# A minibinder for a thiol-specific antioxidant family protein

The target is a *Mucilaginibacter paludis* protein of the alkyl hydroperoxide reductase/thiol-specific antioxidant/Mal allergen family.

Target sequence: MRRIALLNMRQLVLLLFSAATSMLGYAQQVKIITSNQLNSRFKKGEDTTYVVNFWATWCSPCIKELPSFEKLKKHNFIKPVRVILVSTDLRKKDLSYISAFVKKYHLTDDLYLLDEEPADYLSAISSKWTGSLPATLIIKPRKNNRAFYNRPLSYEELVSIIDAD

Starting binder, 74 residues: QKKLKLKQVLVFFKYEDQNGKEHKDQIGIVLKVDEDGNVDKDELLEVARDAWKVQMGLDEDYDLKFEVLSFKIK

The target's site is mostly loops, around Trp58, Thr88, Gly131–Pro134 and Asn150–Pro152, with helical parts at Ser60–Pro61 and Pro118–Leu122. All structures and outcomes here are computed predictions; none was measured. Each variant changes the binder and is compared with the baseline, the best design so far.

## The strands and their surroundings

Problem: How do Q26R, I29T and V30I in strand 2 fare with V54N in helix 1?

Solution: The variant ranks far lower. Binder residue 26 loses its hydrogen bond to the target's Ser60, although Thr29 settles against the target's Ser132 and Asn54 hydrogen-bonds to its Asn150 backbone. Ile30 keeps valine's partners. New contacts evidently need not mean improvement.

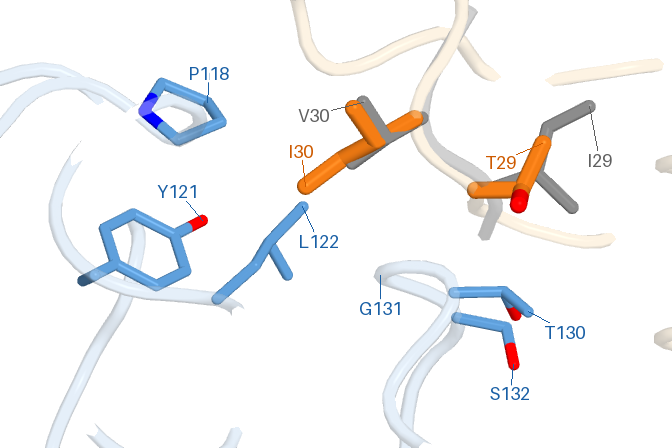
V30I and I29T near target Pro118, Leu122, Gly131 and Ser132, with old side chains gray, new ones orange and target residues blue. Throughout, dashed lines are the polar contacts of just the one model drawn; the text counts only contacts that most of the models share.

Problem: What follows from Q8W in strand 1, with V54Y, Q55E and K74I?

Solution: This combination ranks lower. The binder's Trp8 reaches the target's Trp129 and Gly131–Leu133 and hydrogen-bonds to its Tyr121, but surrenders glutamine's hydrogen bonds to target Thr88. Glu55 drops the bond to the target's Leu133 backbone. These losses may outweigh the added surface.

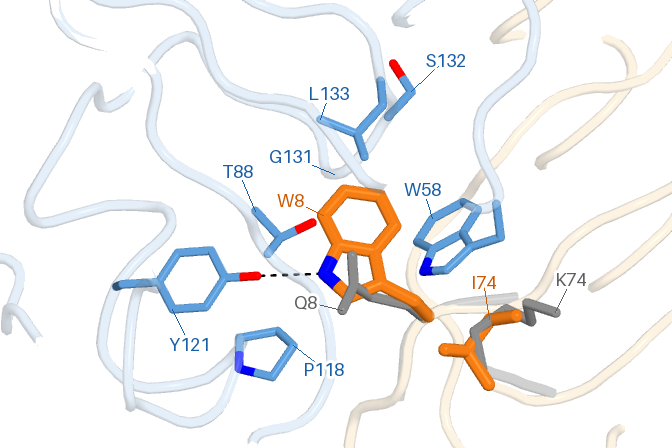
Q8W and K74I with target Trp58, Thr88, Tyr121 and Leu133.

Problem: And L6M and L10E in strand 1, alongside V30I and K74T?

Solution: They rank far lower, with no reliable placement of the binder. Its Leu10 lay against the target's Trp58, so a charged glutamate may suit that aromatic surface poorly, but no swap is isolated.

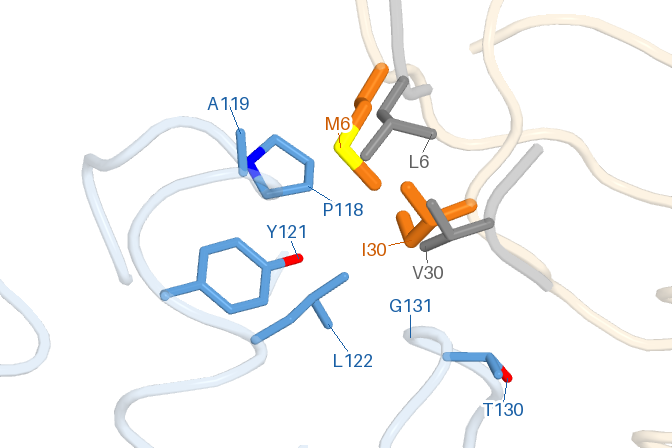
V30I and L6M near target Pro118, Ala119 and Leu122.

## The chain terminus and helix 1

Problem: What does K74L do by itself, at the binder's C-terminus?

Solution: It is computed to be unfavorable. Leucine touches the target's Trp58, as lysine did, and the binder's Gln26 gains a bond to that residue's backbone. However, binder Gln8 loses Trp58, and binder Gln55 loses target Pro152. Lysine's long, flexible chain may better preserve the overall fit.

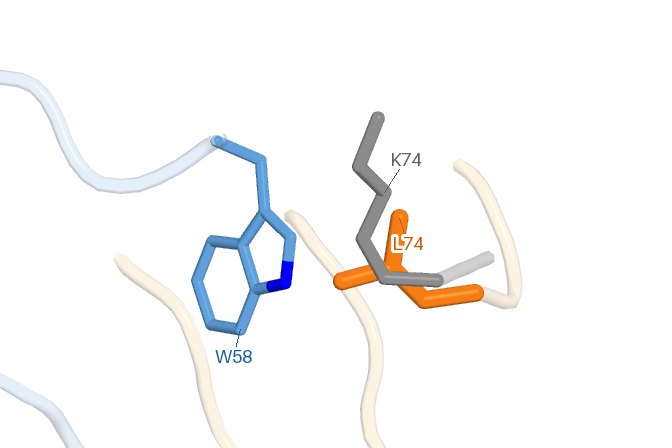
K74L beside target Trp58.

Problem: How does L6M do when paired with Q55A in the helix?

Solution: The pair ranks lower. Met6 retains leucine's contact with the target's Ala119. Ala55 meets the target's Pro61 but gives up the Leu133 hydrogen bond and the Arg151 and Pro152 contacts, suggesting that a methyl group is too short here.

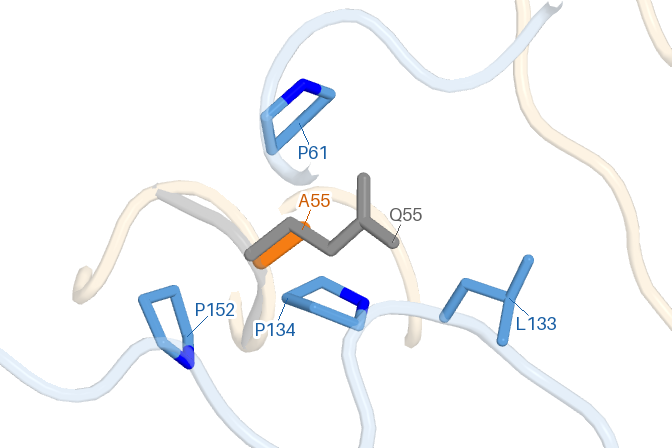
Q55A near target Pro61, Leu133 and Pro152, with the old binder superposed on the new pose.

Problem: What about L6F, I29H, A51S and K74I together?

Solution: The result is strongly unfavorable in the calculation, and the binding pose is uncertain. The binder's Ile29 and Ala51 only grazed the target's Ser132, while Leu6 and Lys74 made firmer contacts. These old contacts cannot identify the cause.

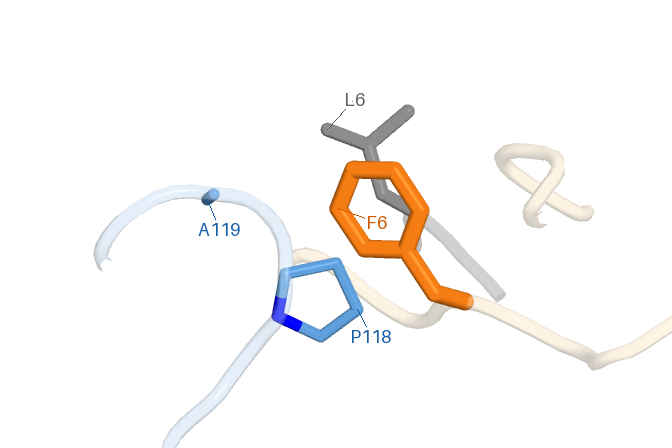
L6F beside target Pro118 and Ala119.

Problem: Where does Q55H alone rank?

Solution: It ranks higher and becomes the baseline. Histidine gives up glutamine's hydrogen bond to the target's Leu133 and its contact with Arg151, but touches both target Pro61 and Pro152. A compact, flat ring plausibly fits these prolines well enough to repay the lost bond.

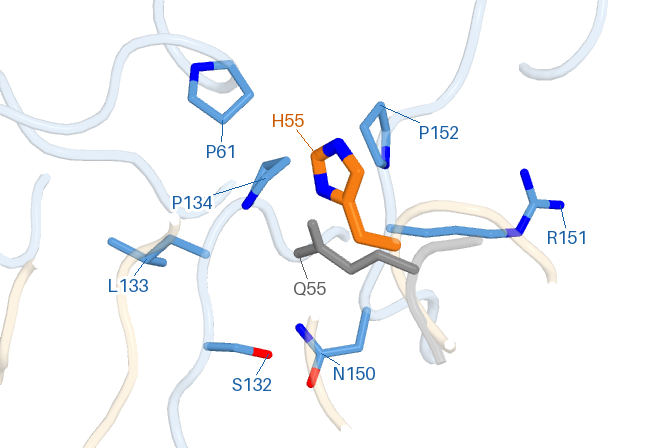
Q55H among target Pro61, Leu133, Arg151 and Pro152.

## Strand 2 and the helix face

Problem: What is the effect of I27E in strand 2?

Solution: This single swap ranks far lower. The binder's Ile27 only brushed the target's Leu133, and glutamate makes no lasting contact. So small a loss hardly explains the drop; charge in a hydrophobic position may disturb the binder's own packing.

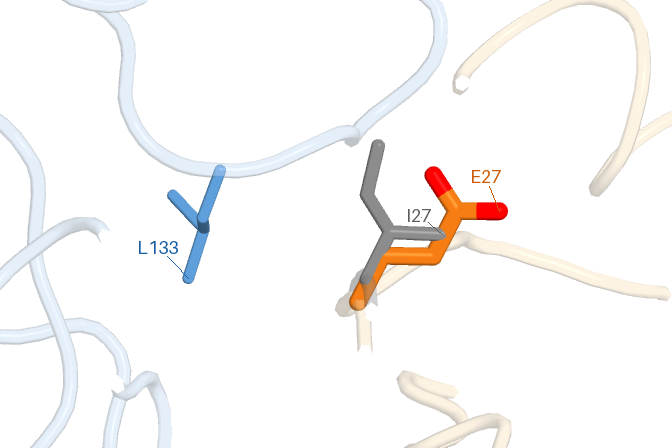
I27E near target Leu133.

Problem: How do two phenylalanines, L6F and H55F, compare with the baseline?

Solution: They rank far below it, without a dependable pose. Phenylalanine could crowd the target's Ala119 or fit its prolines less well than histidine; the pair cannot separate these possibilities.

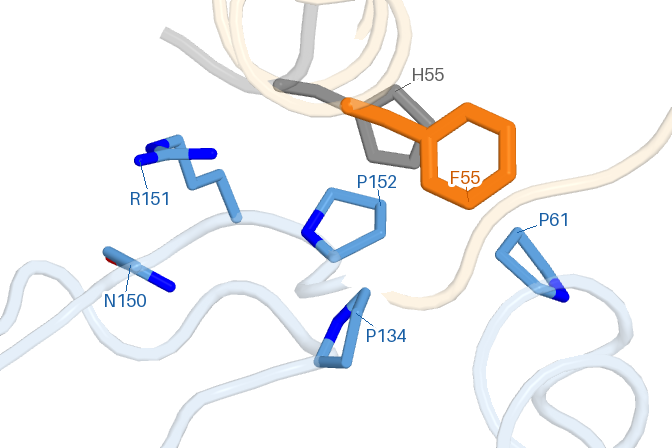
H55F near target Pro61 and Pro152.

Problem: What comes of I27M, W52Q, V54T and K74Q?

Solution: The set is computed to be unfavorable. Gln74 still meets the target's Trp58, and the other swapped positions remain marginal or out of contact. Elsewhere, binder Gln26 loses target Ser60 and binder His55 loses target Pro61, hinting at a shifted fit.

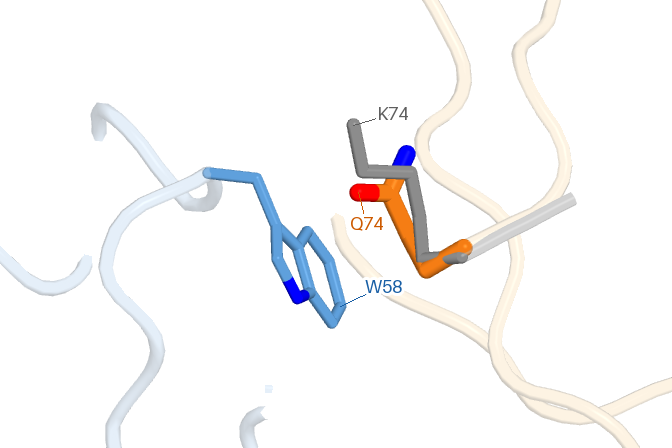
K74Q beside target Trp58.

Problem: And I27L combined with V54E?

Solution: The variant ranks higher, and both swaps carry forward. Leu27 stays hydrophobic and still skims the target's Leu133. Glu54 rests against the target's Asn150, which valine hardly reached. That may help, but tyrosine made this contact in a lower-ranked variant, and neither swap is tested alone.

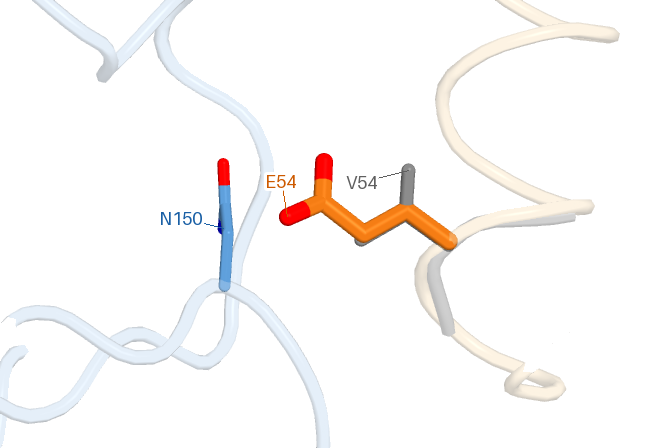
V54E beside target Asn150.

## Across the sheet and helix

Problem: How does the binder respond to L10F, G28Q, E54Y and H55Y?

Solution: It ranks far lower and cannot be placed confidently. Every swap adds bulk, including at the binder's Gly28, whose backbone hydrogen-bonded to that of the target's Leu133. Crowding is a plausible cause.

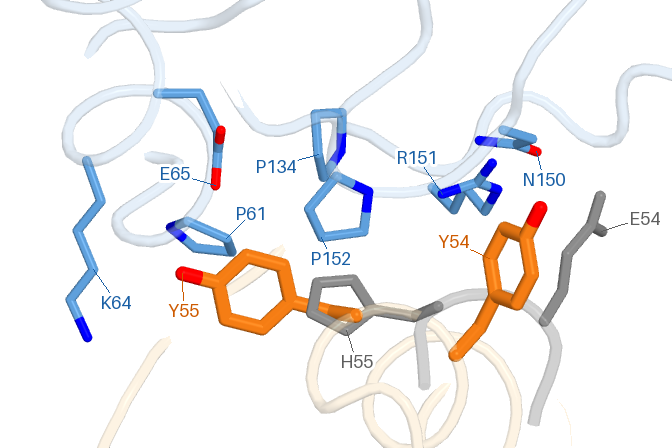
H55Y and E54Y near target Pro61, Asn150 and Pro152.

Problem: What if strand 1 takes L6F, Q8F and L10V, and the helix E54T?

Solution: The prediction is strongly unfavorable, with no trustworthy pose. Phe8 cannot make glutamine's side-chain hydrogen bonds to the target's Thr88, one possible liability among several.

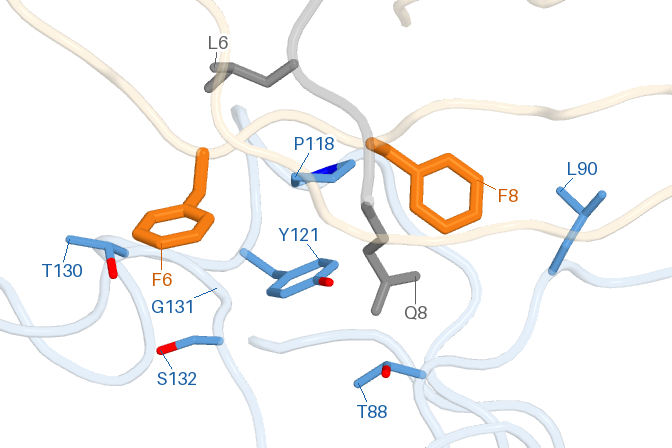
Q8F and L6F near target Thr88, Pro118 and Tyr121.

Problem: Where do L10M and H55F land?

Solution: They rank far lower, and the pose is again unresolved. The replaced residues touched the target's Trp58 and its two prolines, respectively. H55F has now accompanied two large drops, which casts suspicion on it without isolating it.

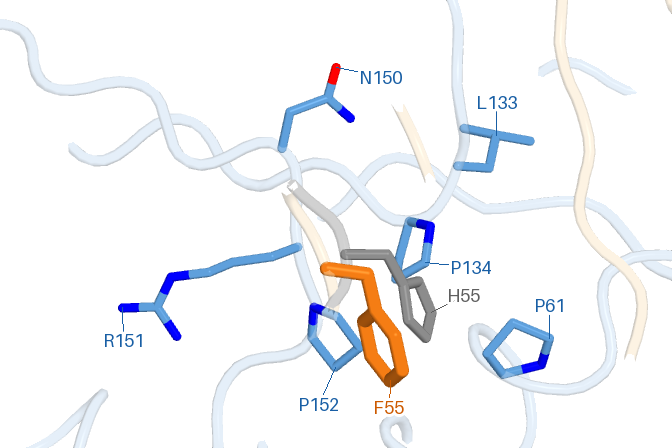
H55F near target Pro61 and Pro152, with the variant superposed on the earlier design's pose.

Problem: How do Q8Y, Q26E, H55L and K74E perform?

Solution: Far lower is their ranking, and no convincing pose emerges. Together they replace the binder's contacts with target Thr88, Ser60, both prolines and Trp58, leaving the cause open.

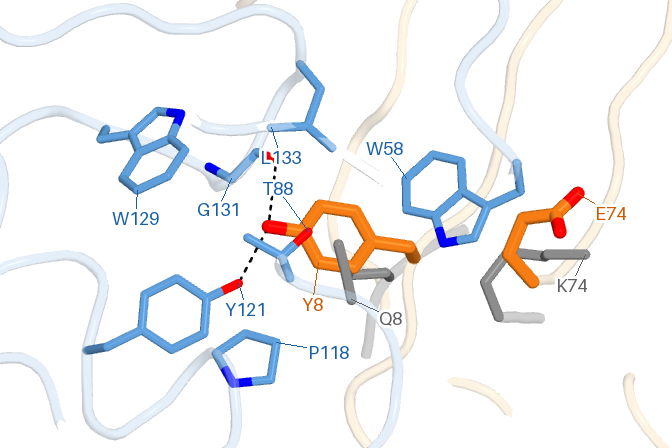
Q8Y and K74E near target Trp58, Thr88 and Tyr121.

Problem: What happens with G28A and L31V in strand 2, D50N in the helix and F71H in strand 3?

Solution: The combination is computed to be favorable, and all four swaps are kept. Ala28 preserves the backbone bond to the target's Leu133 and adds contact with its Trp58 and Leu133, as though the methyl fills a small gap. The other three make no persistent target contact, and binder Glu54 loses target Asn150. Alanine is the likeliest contributor, though it is not isolated.

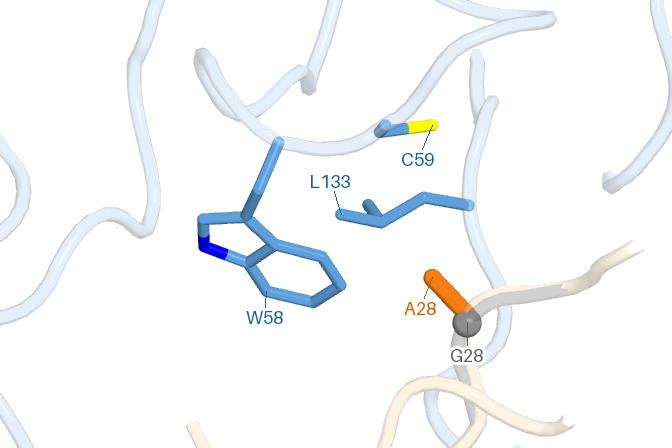
G28A among target Trp58, Cys59 and Leu133.

## What this target wants

The best design carries I27L, G28A, L31V, D50N, V54E, Q55H and F71H. It ranks far higher than the start, with a confidently predicted interface.

Final sequence: QKKLKLKQVLVFFKYEDQNGKEHKDQLAIVVKVDEDGNVDKDELLEVARNAWKEHMGLDEDYDLKFEVLSHKIK

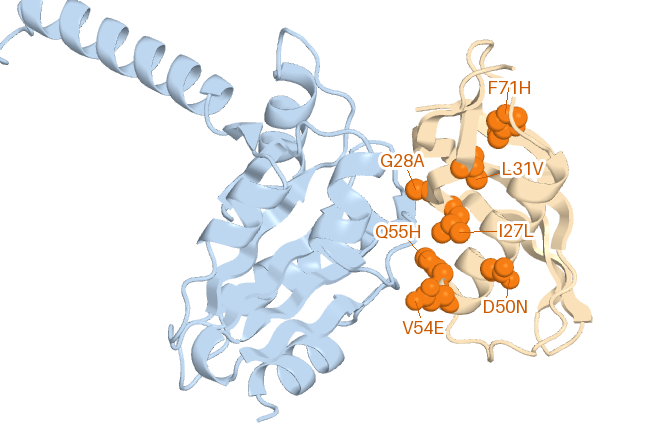
The final complex, with the target pale blue, the binder pale orange and side chains changed from the start as orange spheres.

The predictions favor surrounding the target's Trp58 with the binder's Gln8, Leu10, Ala28 and Lys74. Position 8 appears to want a polar side chain that hydrogen-bonds to target Thr88, and position 28 a small one that permits backbone pairing with target Leu133. Modest hydrophobic residues complete the strands' contacts: Leu6 against target Ala119, and Val30 against target Pro118 and Gly131. In the helix, histidine at 55 is favored for spanning target Pro61 and Pro152.

The predictions argue most directly against glutamate at binder position 27, where a hydrophobic residue seems preferable, and leucine in place of Lys74. Large aromatics at 6, 8 and 10, and phenylalanine or tyrosine at 55, also look best avoided, though that evidence comes only from combined swaps.